A tryptophan stands out on a largely helical face of the target, a DUF1353 domain-containing protein from Lentisphaerota, with phenylalanines, leucines and a tyrosine for company. The binder modelled against this face is a nanobody. All structures here, and all changes in binding, come from computation and not from experiment.

Target sequence: MKIDVHKEDDRGNVYTLLEPLEYMGLTIPAGFESDGASVPRFFWQLVFPPGDSKALHAAFVHDYIYRTHPAGWTRADADKAFRELLIAGGIPARRANLAYYGVRWFGGGSWKEGKK

Starting nanobody: QVQLQESGGGLVQAGGSLRLSCAASGRTSSIIVVGWFRQAPGKEREFVATIRWSDGSTYYTDSVKGRFTISRDNAKNTVYLQMNSLKPDDTAVYYCAALTLEFLSSSDYDYAAYWGQGTQVTVSS

The predicted pose of the binder on its target:
């Protein structure tokens, strides 16, 4: 996965996908931006900071699904995929499980703000 | 295992205040966070506020910021939600929830969520 990193004023790092990312029939386009965080800042000390290289694949997929509501994907599906992709990226399973609870409990607002 | 008991709900006029309590018992040392959620009739349960057990850090949904305050009393294992400037839209059943660390064996653990039974808050116009 090839990405570009740049800082925006008070937002911190922004990660931009340099080539399309394929996942389970989804194509995340090049140019898609993520702040590398899928859980609230409140939860970062419990799991991992935004932009952790092991978590970026999971973050791009999760953010894409949350923002675009692709056909056949529920919020629950996205949150389960997030956990699995964190583990596949090398995040210890216990931290991935905690991150999963983070998005399950607190992600509803971000989901509602996304395209339906 | 953890048991949660909510109290403090009731009927209040718009602009008024209520304080909800969530008393935790059982293996309270396993608690990582406690949160308040609410569910209005015909709607999905939604997050309101949470407090981290280790350091007292708090996080709120946007619609309650500046009006609601979550706090805890470590000596009593009790979490409070102070609700000020109440609006009719705050009418809901309020639930307390705890996320805990559960050991499955000496080398394995997982996380579990425990929920209270809920307390009704009704805000009249």
């Amino acid at each position: 996965m090839k990405i570009d990193v740049h800082k925006e004023d008070d937002r911190g790092n922004v990660y931009t996908l340099l080539e399309p990312l394929e996942y389970m029939g989804l194509t995340i386009p090049a140019g898609f931006e993520s702040d590398g965080a899928s859980v609230p800042r409140f939860f970062w000390q419990l799991v991992f900071p935004p932009g952790d290289s092991k978590a970026l694949h999971a973050a791009f997929v999760h953010d894409y699904i949350y923002r675009t509501h692709p056909a056949g994907w529920t919020r629950a599906d996205a949150d389960k995929a997030f956990r699995e992709l964190l583990i596949a990226g090398g995040i210890p399973a216990r931290r991935a499980n905690l991150a999963y609870y983070g998005v399950r409990w607190f992600g509803g607002g971000s989901w509602k703000e996304g395209k339906k | 295992q953890v048991q949660l008991q909510e109290s403090g709900g009731g009927l209040v006029q718009a602009g008024g205040s209520l304080r909800l309590s969530c008393a935790a018992s059982g293996r309270t040392s396993s608690i990582i966070v406690v949160g308040w959620f609410r569910q209005a009739p015909g709607k999905e349960r939604e997050f309101v506020a949470t407090i981290r057990w280790s350091d007292g850090s708090t996080y709120y949904t946007d619609s309650v910021k500046g009006r609601f305050t979550i706090s805890r009393d470590n000596a009593k294992n009790t979490v409070y939600l102070q609700m000020n400037s109440l609006k009719p839209d705050d009418t809901a059943v309020y639930y307390c929830a705890a996320l805990t660390l559960e050991f499955l064996s000496s080398s394995d653990y997982d996380y579990a969520a425990y929920w209270g039974q809920g307390t009704q808050v009704t805000v009249s116009s």

Residues are numbered sequentially along each chain, without an antibody numbering scheme. Every replacement is in the binder, and each variant is compared with the reference, the best design up to that point.

## Serine at 33

Val33, in CDR1, rests against the target's Phe42. What does Val33Ser do to the starting design?

It brings a large predicted loss, and the reference stays. The variant cannot be placed on the target with confidence, so its contacts are unknown. A small polar side chain is probably a poor partner for an aromatic ring.

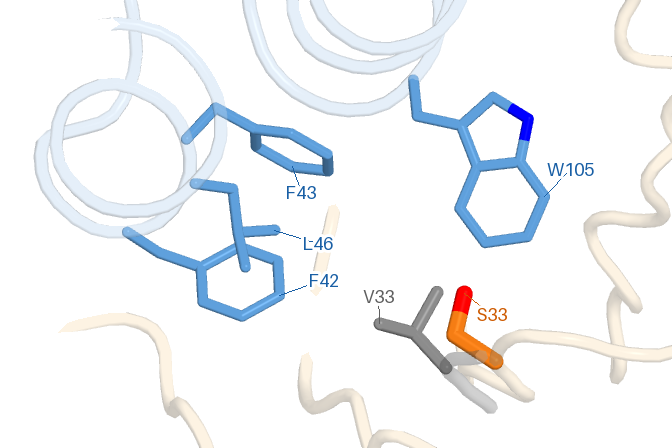
Val33Ser, with the old side chain gray, the new one orange, and the target's Phe42, Phe43, Leu46 and Trp105 blue. Throughout, dashed lines are the polar contacts of just the one model drawn; the text goes by what most predictions agree on, which may be fewer bonds.

## Phenylalanine at 111

Tyr111, in CDR3, lies against the target's Arg94, Leu98 and Tyr101. Does Tyr111Phe, which removes its hydroxyl, matter?

Predicted binding is about level, so tyrosine stays. Phenylalanine keeps all three neighbors, suggesting that the ring supplies this packing. Elsewhere, Val33 leaves the target's Phe42 and Arg52 loses its hydrogen bond to the target's Gln45, at no evident net cost.

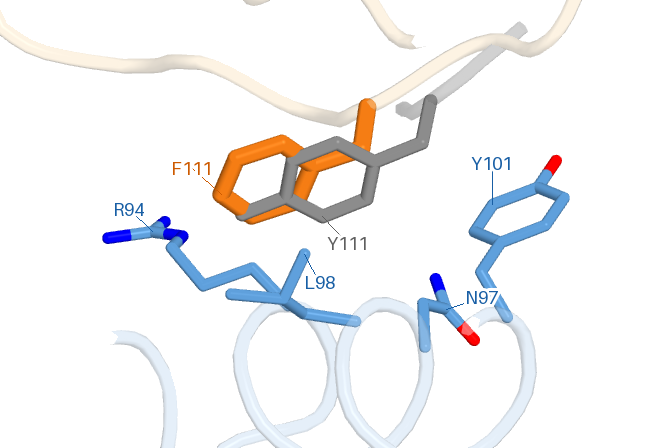
Tyr111Phe beside the target's Arg94, Asn97, Leu98 and Tyr101.

## Glutamate at 111

What if Tyr111Glu exchanges that same ring, lying on the target's Arg94, Leu98 and Tyr101, for an acid?

The result is a predicted gain, and this variant becomes the reference. Glu111 makes no steady target contact, and the pose shifts. The binder's Phe103 now meets the target's Tyr101, while its Leu104 lies against the target's Arg94 and forms a backbone hydrogen bond to Asn97. The binder's Tyr109 and Asp110 give up their respective packing and hydrogen bond to those last two residues. The benefit seems to come from the rearranged CDR3.

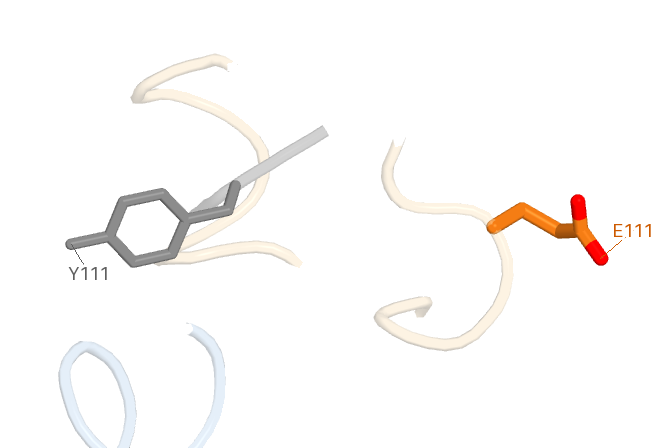
Tyr111Glu, with the old binder laid onto the new pose and no target residue near enough to draw.

## Leucine at 33

In this reference, Val33 touches the target's Phe42 and Trp105. How does Val33Leu fare?

Leucine gives a predicted gain and is carried forward. It keeps both contacts and also reaches the target's Phe43. The longer hydrocarbon side chain probably fills the space among these rings better.

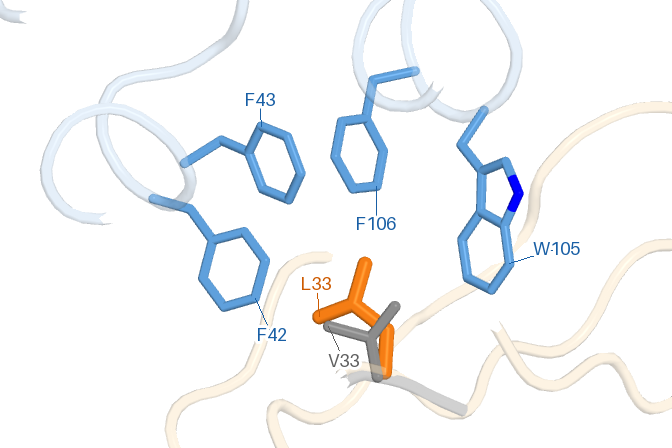
Val33Leu among the target's Phe42, Phe43, Trp105 and Phe106.

## Tryptophan at 59

Tyr59, in CDR2, covers the target's Pro40, Phe42 and Phe106. What follows from enlarging its ring with Tyr59Trp?

A predicted loss follows, and tyrosine is retained. Tryptophan touches the same three residues, but the target's Phe42 loses its packing with the binder's Leu33 and Ser57, and its backbone hydrogen bond with Arg52. The bulkier ring may disturb the fit of its neighbors.

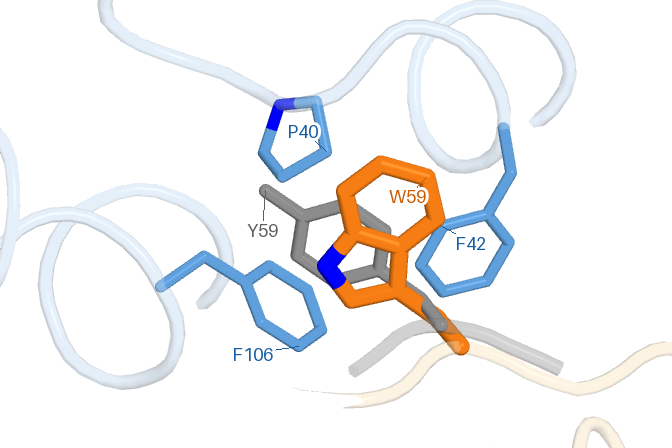
Tyr59Trp against the target's Pro40, Phe42 and Phe106.

## Isoleucine at 58

Thr58, also in CDR2, only grazes the target's Phe42. Does Thr58Ile make a difference?

The prediction is essentially unchanged, and the reference stands. Isoleucine makes the same marginal contact, so its added hydrophobic surface probably has little to cover.

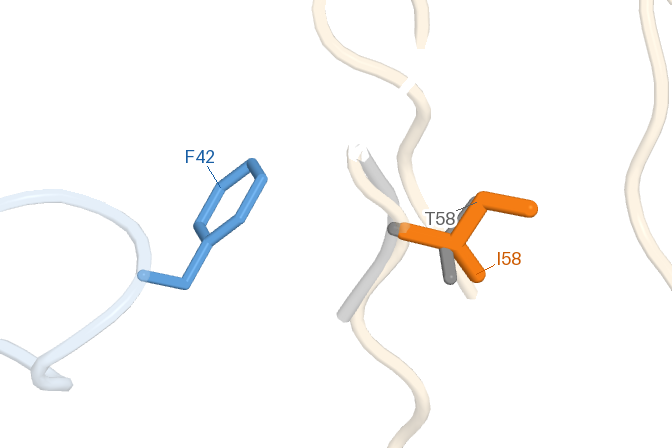
Thr58Ile near the target's Phe42.

## Glutamate at 32

Ile32, in CDR1, brushes the target's Leu46 and Leu98. What is the effect of Ile32Glu?

The predicted loss is large, and isoleucine stays. Glutamate finds no steady partner. The binder's Arg52 and Ser57 lose their hold on the target's Phe42, although Asp110 gains a backbone hydrogen bond to the target's Tyr101. A charge may be unwelcome beside the leucines, or isoleucine may support the loop's shape. Either way, a light contact does not mean a position is free to change.

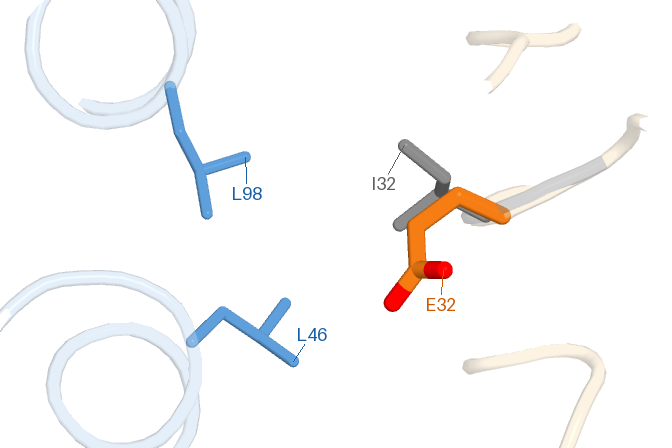
Ile32Glu near the target's Leu46 and Leu98.

## Positions 103, 104, 109 and 111

This variant combines Phe103Tyr, Leu104Asp, Tyr109Phe and Glu111Phe in CDR3. In the reference, Phe103 packs and makes a backbone hydrogen bond with the target's Tyr101. Leu104 lies on the target's Arg94, Leu98 and Tyr101, with a backbone hydrogen bond to Asn97. Tyr109 skims the target's Lys80 and Tyr100, and Glu111 now has a salt bridge to the target's Arg104. How does the combination do?

It suffers a large predicted loss and is set aside. The pose shifts, leaving Tyr103 and Asp104 without steady contacts. Phe109 reaches the target's Arg94, and Phe111 its Leu98 and Tyr101. However, the binder's Leu33 and Ser57 leave the target's Phe42, and Arg52 leaves its Leu46. Weaker packing around Phe42 may contribute, but no single replacement can be blamed.

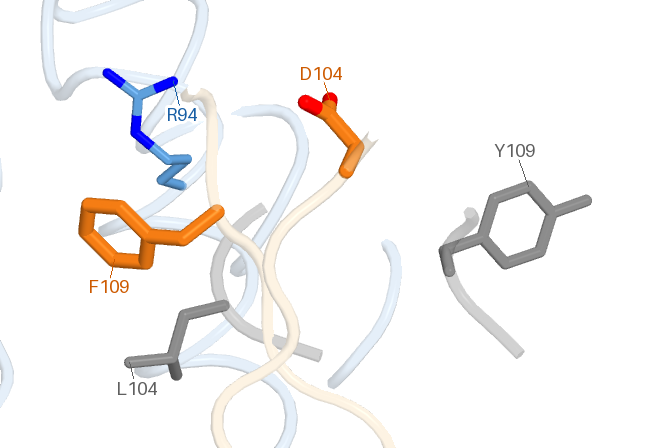
Tyr109Phe and Leu104Asp with the target's Arg94, the old binder laid onto the new pose.

## Position 33 revisited

Leu33 sits against the target's Phe42, Phe43 and Trp105. What does Leu33Ser do in this setting?

Serine again produces a large predicted loss, so leucine remains. Of the three rings, it touches only Phe42. The binder's Ser57 also parts from that ring, and Ala97 from the target's Trp105. The order of leucine, then valine, then serine suggests that this spot rewards hydrophobic bulk.

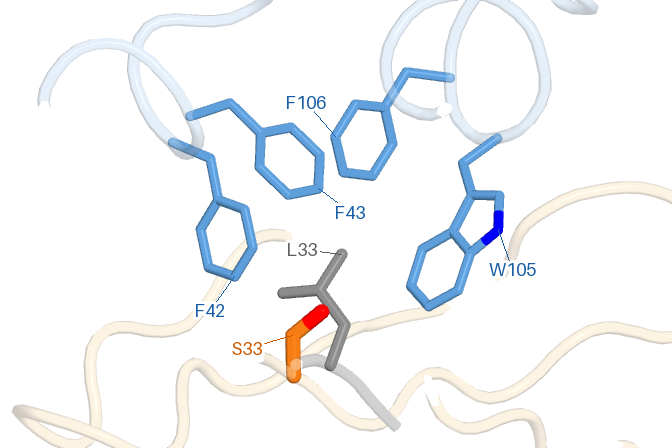
Leu33Ser among the target's Phe42, Phe43, Trp105 and Phe106.

## Positions 30, 104, 111 and 113

Here Ser30Asp in CDR1 joins Leu104Tyr, Glu111Tyr and Ala113Asp in CDR3. Ser30 has no steady target contact, and Leu104 engages the target's Arg94, Asn97, Leu98 and Tyr101. Glu111 pairs with the target's Arg104, while Ala113 just reaches its Trp105. What do these replacements do together?

They yield a predicted gain, making this the new reference. The pose shifts, and neither Asp30 nor Tyr104 contacts the target steadily. Tyr111 returns to the target's Arg94, Leu98 and Tyr101, with a backbone hydrogen bond to Asn97. Asp113 lies against the target's Tyr101 and hydrogen-bonds to Trp105, whose ring NH suits a carboxylate.

Elsewhere, the binder's Leu99 gains the target's Phe43, and Tyr109 gains packing and a backbone hydrogen bond with its Arg94. The binder's Phe103 and Ser57 release the target's Tyr101 and Phe42, respectively. The new CDR3 arrangement plausibly outweighs these losses, though the credit cannot be divided among the replacements.

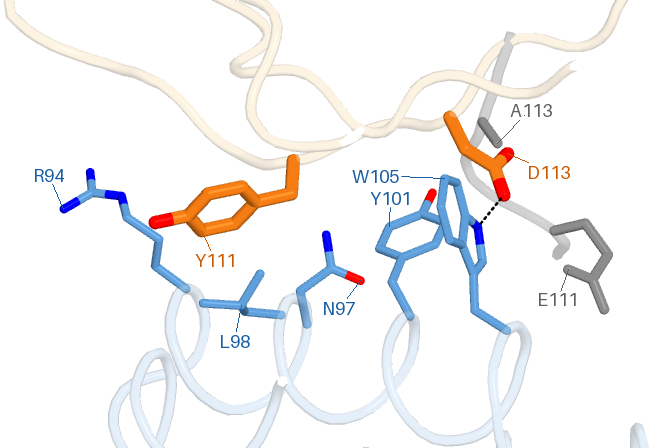
Glu111Tyr and Ala113Asp with the target's Arg94, Asn97, Leu98, Tyr101 and Trp105, the old binder laid onto the new pose.

## Phenylalanine at 59

Tyr59 still spans the target's Pro40, Phe42 and Phe106. How does Tyr59Phe compare?

Neither a gain nor a loss is predicted, and tyrosine stays. All three contacts persist. Taken with the tryptophan result, this suggests that ring size matters more than the hydroxyl.

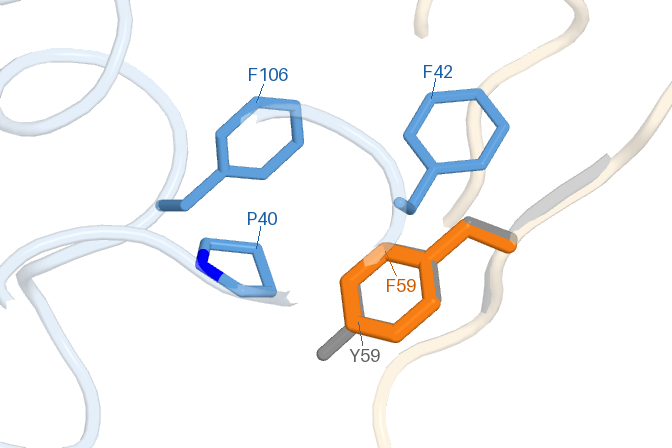
Tyr59Phe against the target's Pro40, Phe42 and Phe106.

## Position 111 revisited

The restored Tyr111 contacts the target's Arg94, Leu98 and Tyr101, and hydrogen-bonds through the backbone to Asn97. What does Tyr111Phe do now?

Predicted binding holds steady, leaving the reference as it is. Phenylalanine preserves the packing and the hydrogen bond, so the hydroxyl again looks dispensable.

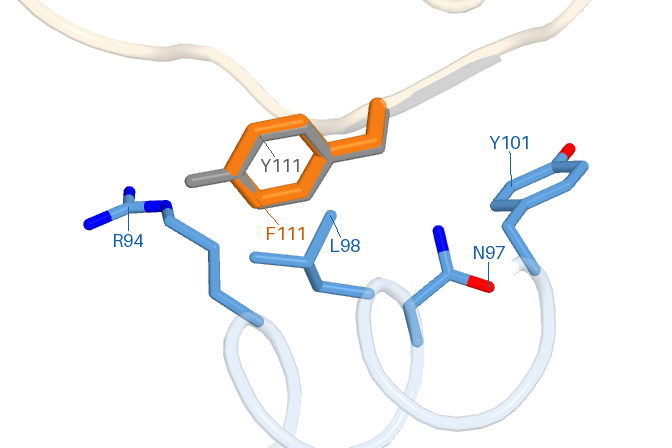
Tyr111Phe with the target's Arg94, Asn97, Leu98 and Tyr101.

## Positions 33, 59, 99 and 109

Leu33Lys, Tyr59Arg, Leu99Asp and Tyr109Arg each introduce a charge. On the target, the binder's Leu33 touches Phe42, Phe43, Trp105 and Phe106, and its Tyr59 covers Pro40, Phe42 and Phe106. Its Leu99 meets Phe43, Tyr101 and Trp105, and its Tyr109 packs and hydrogen-bonds with Arg94. How does this set fare?

A large loss is predicted, and the variant is dropped. No reliable pose emerges. Burying charges among aromatic rings is probably costly, and Arg109 might repel the target's Arg94, but these effects cannot be separated.

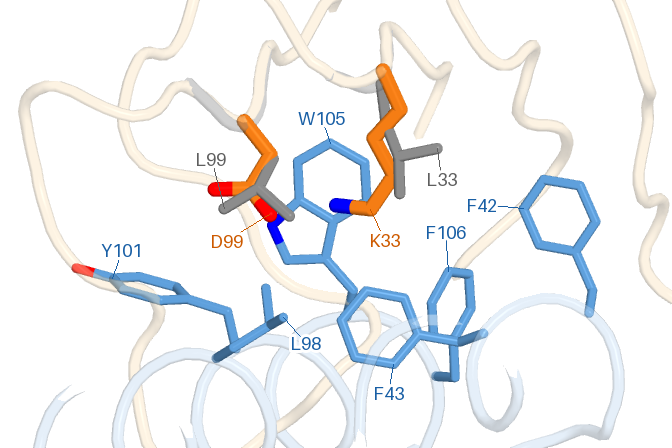
Leu33Lys and Leu99Asp, laid onto the earlier design's pose, with the target's Phe42, Phe43, Leu98, Tyr101, Trp105 and Phe106.

## Leucine at 98

The binder's Ala98, in CDR3, has only a glancing contact with the target's Trp105. Does Ala98Leu change anything?

The prediction hardly moves, and alanine is kept. Leucine makes no fuller contact, perhaps because the side chain points away from the ring.

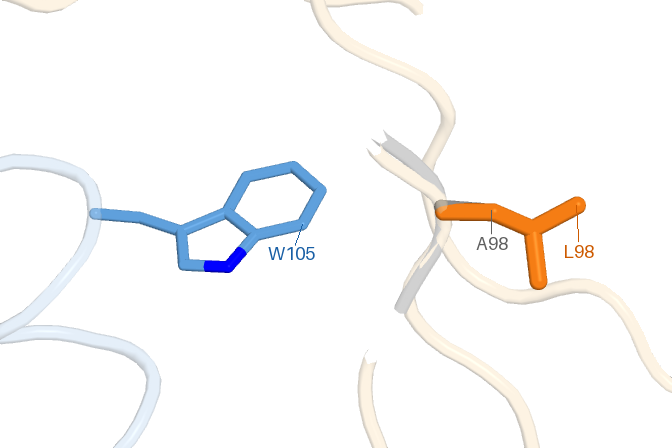
Ala98Leu near the target's Trp105.

## Methionine at 99

Leu99 nestles against the target's Phe43, Tyr101 and Trp105. What comes of Leu99Met?

The two are about equal in predicted binding, so leucine stays. Methionine touches the same rings, as might be expected of a flexible hydrophobic side chain of similar size.

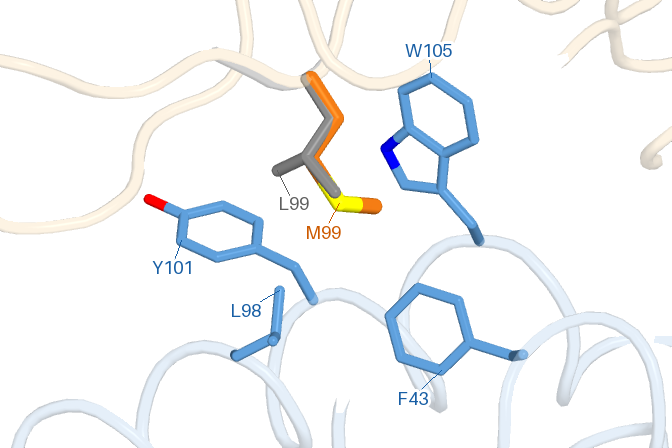
Leu99Met with the target's Phe43, Leu98, Tyr101 and Trp105.

## What the target wants

The best design carries Ser30Asp, Val33Leu, Leu104Tyr and Ala113Asp, with position 111 back at tyrosine. It shows a large predicted gain over the start, and its interface is modelled with confidence.

Final nanobody: QVQLQESGGGLVQAGGSLRLSCAASGRTSDIILVGWFRQAPGKEREFVATIRWSDGSTYYTDSVKGRFTISRDNAKNTVYLQMNSLKPDDTAVYYCAALTLEFYSSSDYDYADYWGQGTQVTVSS

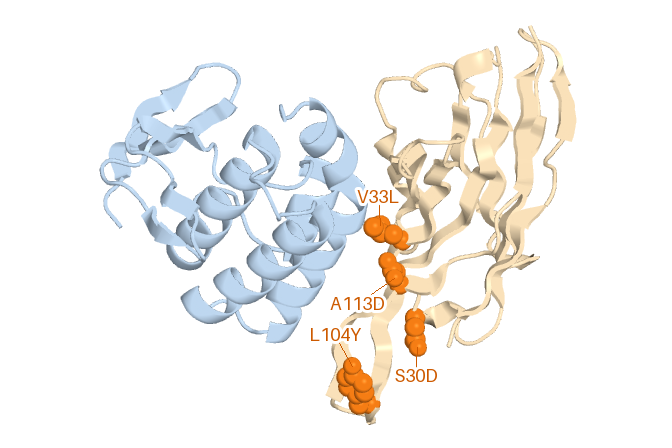
The final complex, with the target pale blue, the binder pale orange, and side chains that differ from the start as orange spheres.

The predictions favor hydrophobic cover for the target's Phe42, Phe43, Tyr101, Trp105 and Phe106. In the binder, that means leucine at 33, leucine or methionine at 99, and tyrosine or phenylalanine at 59, with Ile32 retained beside them. The binder's Phe37, Phe47, Thr50, Arg52 and Ala97 also contact these rings, though none was varied.

Along the target's Arg94, Asn97 and Leu98, the best model mixes packing with hydrogen bonds through the binder's Tyr109, Asp110 and either ring at 111. Glutamate at 111 is favored in another pose, so that preference depends on context. The binder's Asp113 hydrogen-bonds to the target's Trp105, and its Glu46 pairs with the target's Lys112, but neither contact was tested alone.

The predictions argue against serine at 33, glutamate at 32, tryptophan at 59 and loading the aromatic contacts with charges. Larger hydrophobic side chains at 58 and 98 bring no predicted benefit.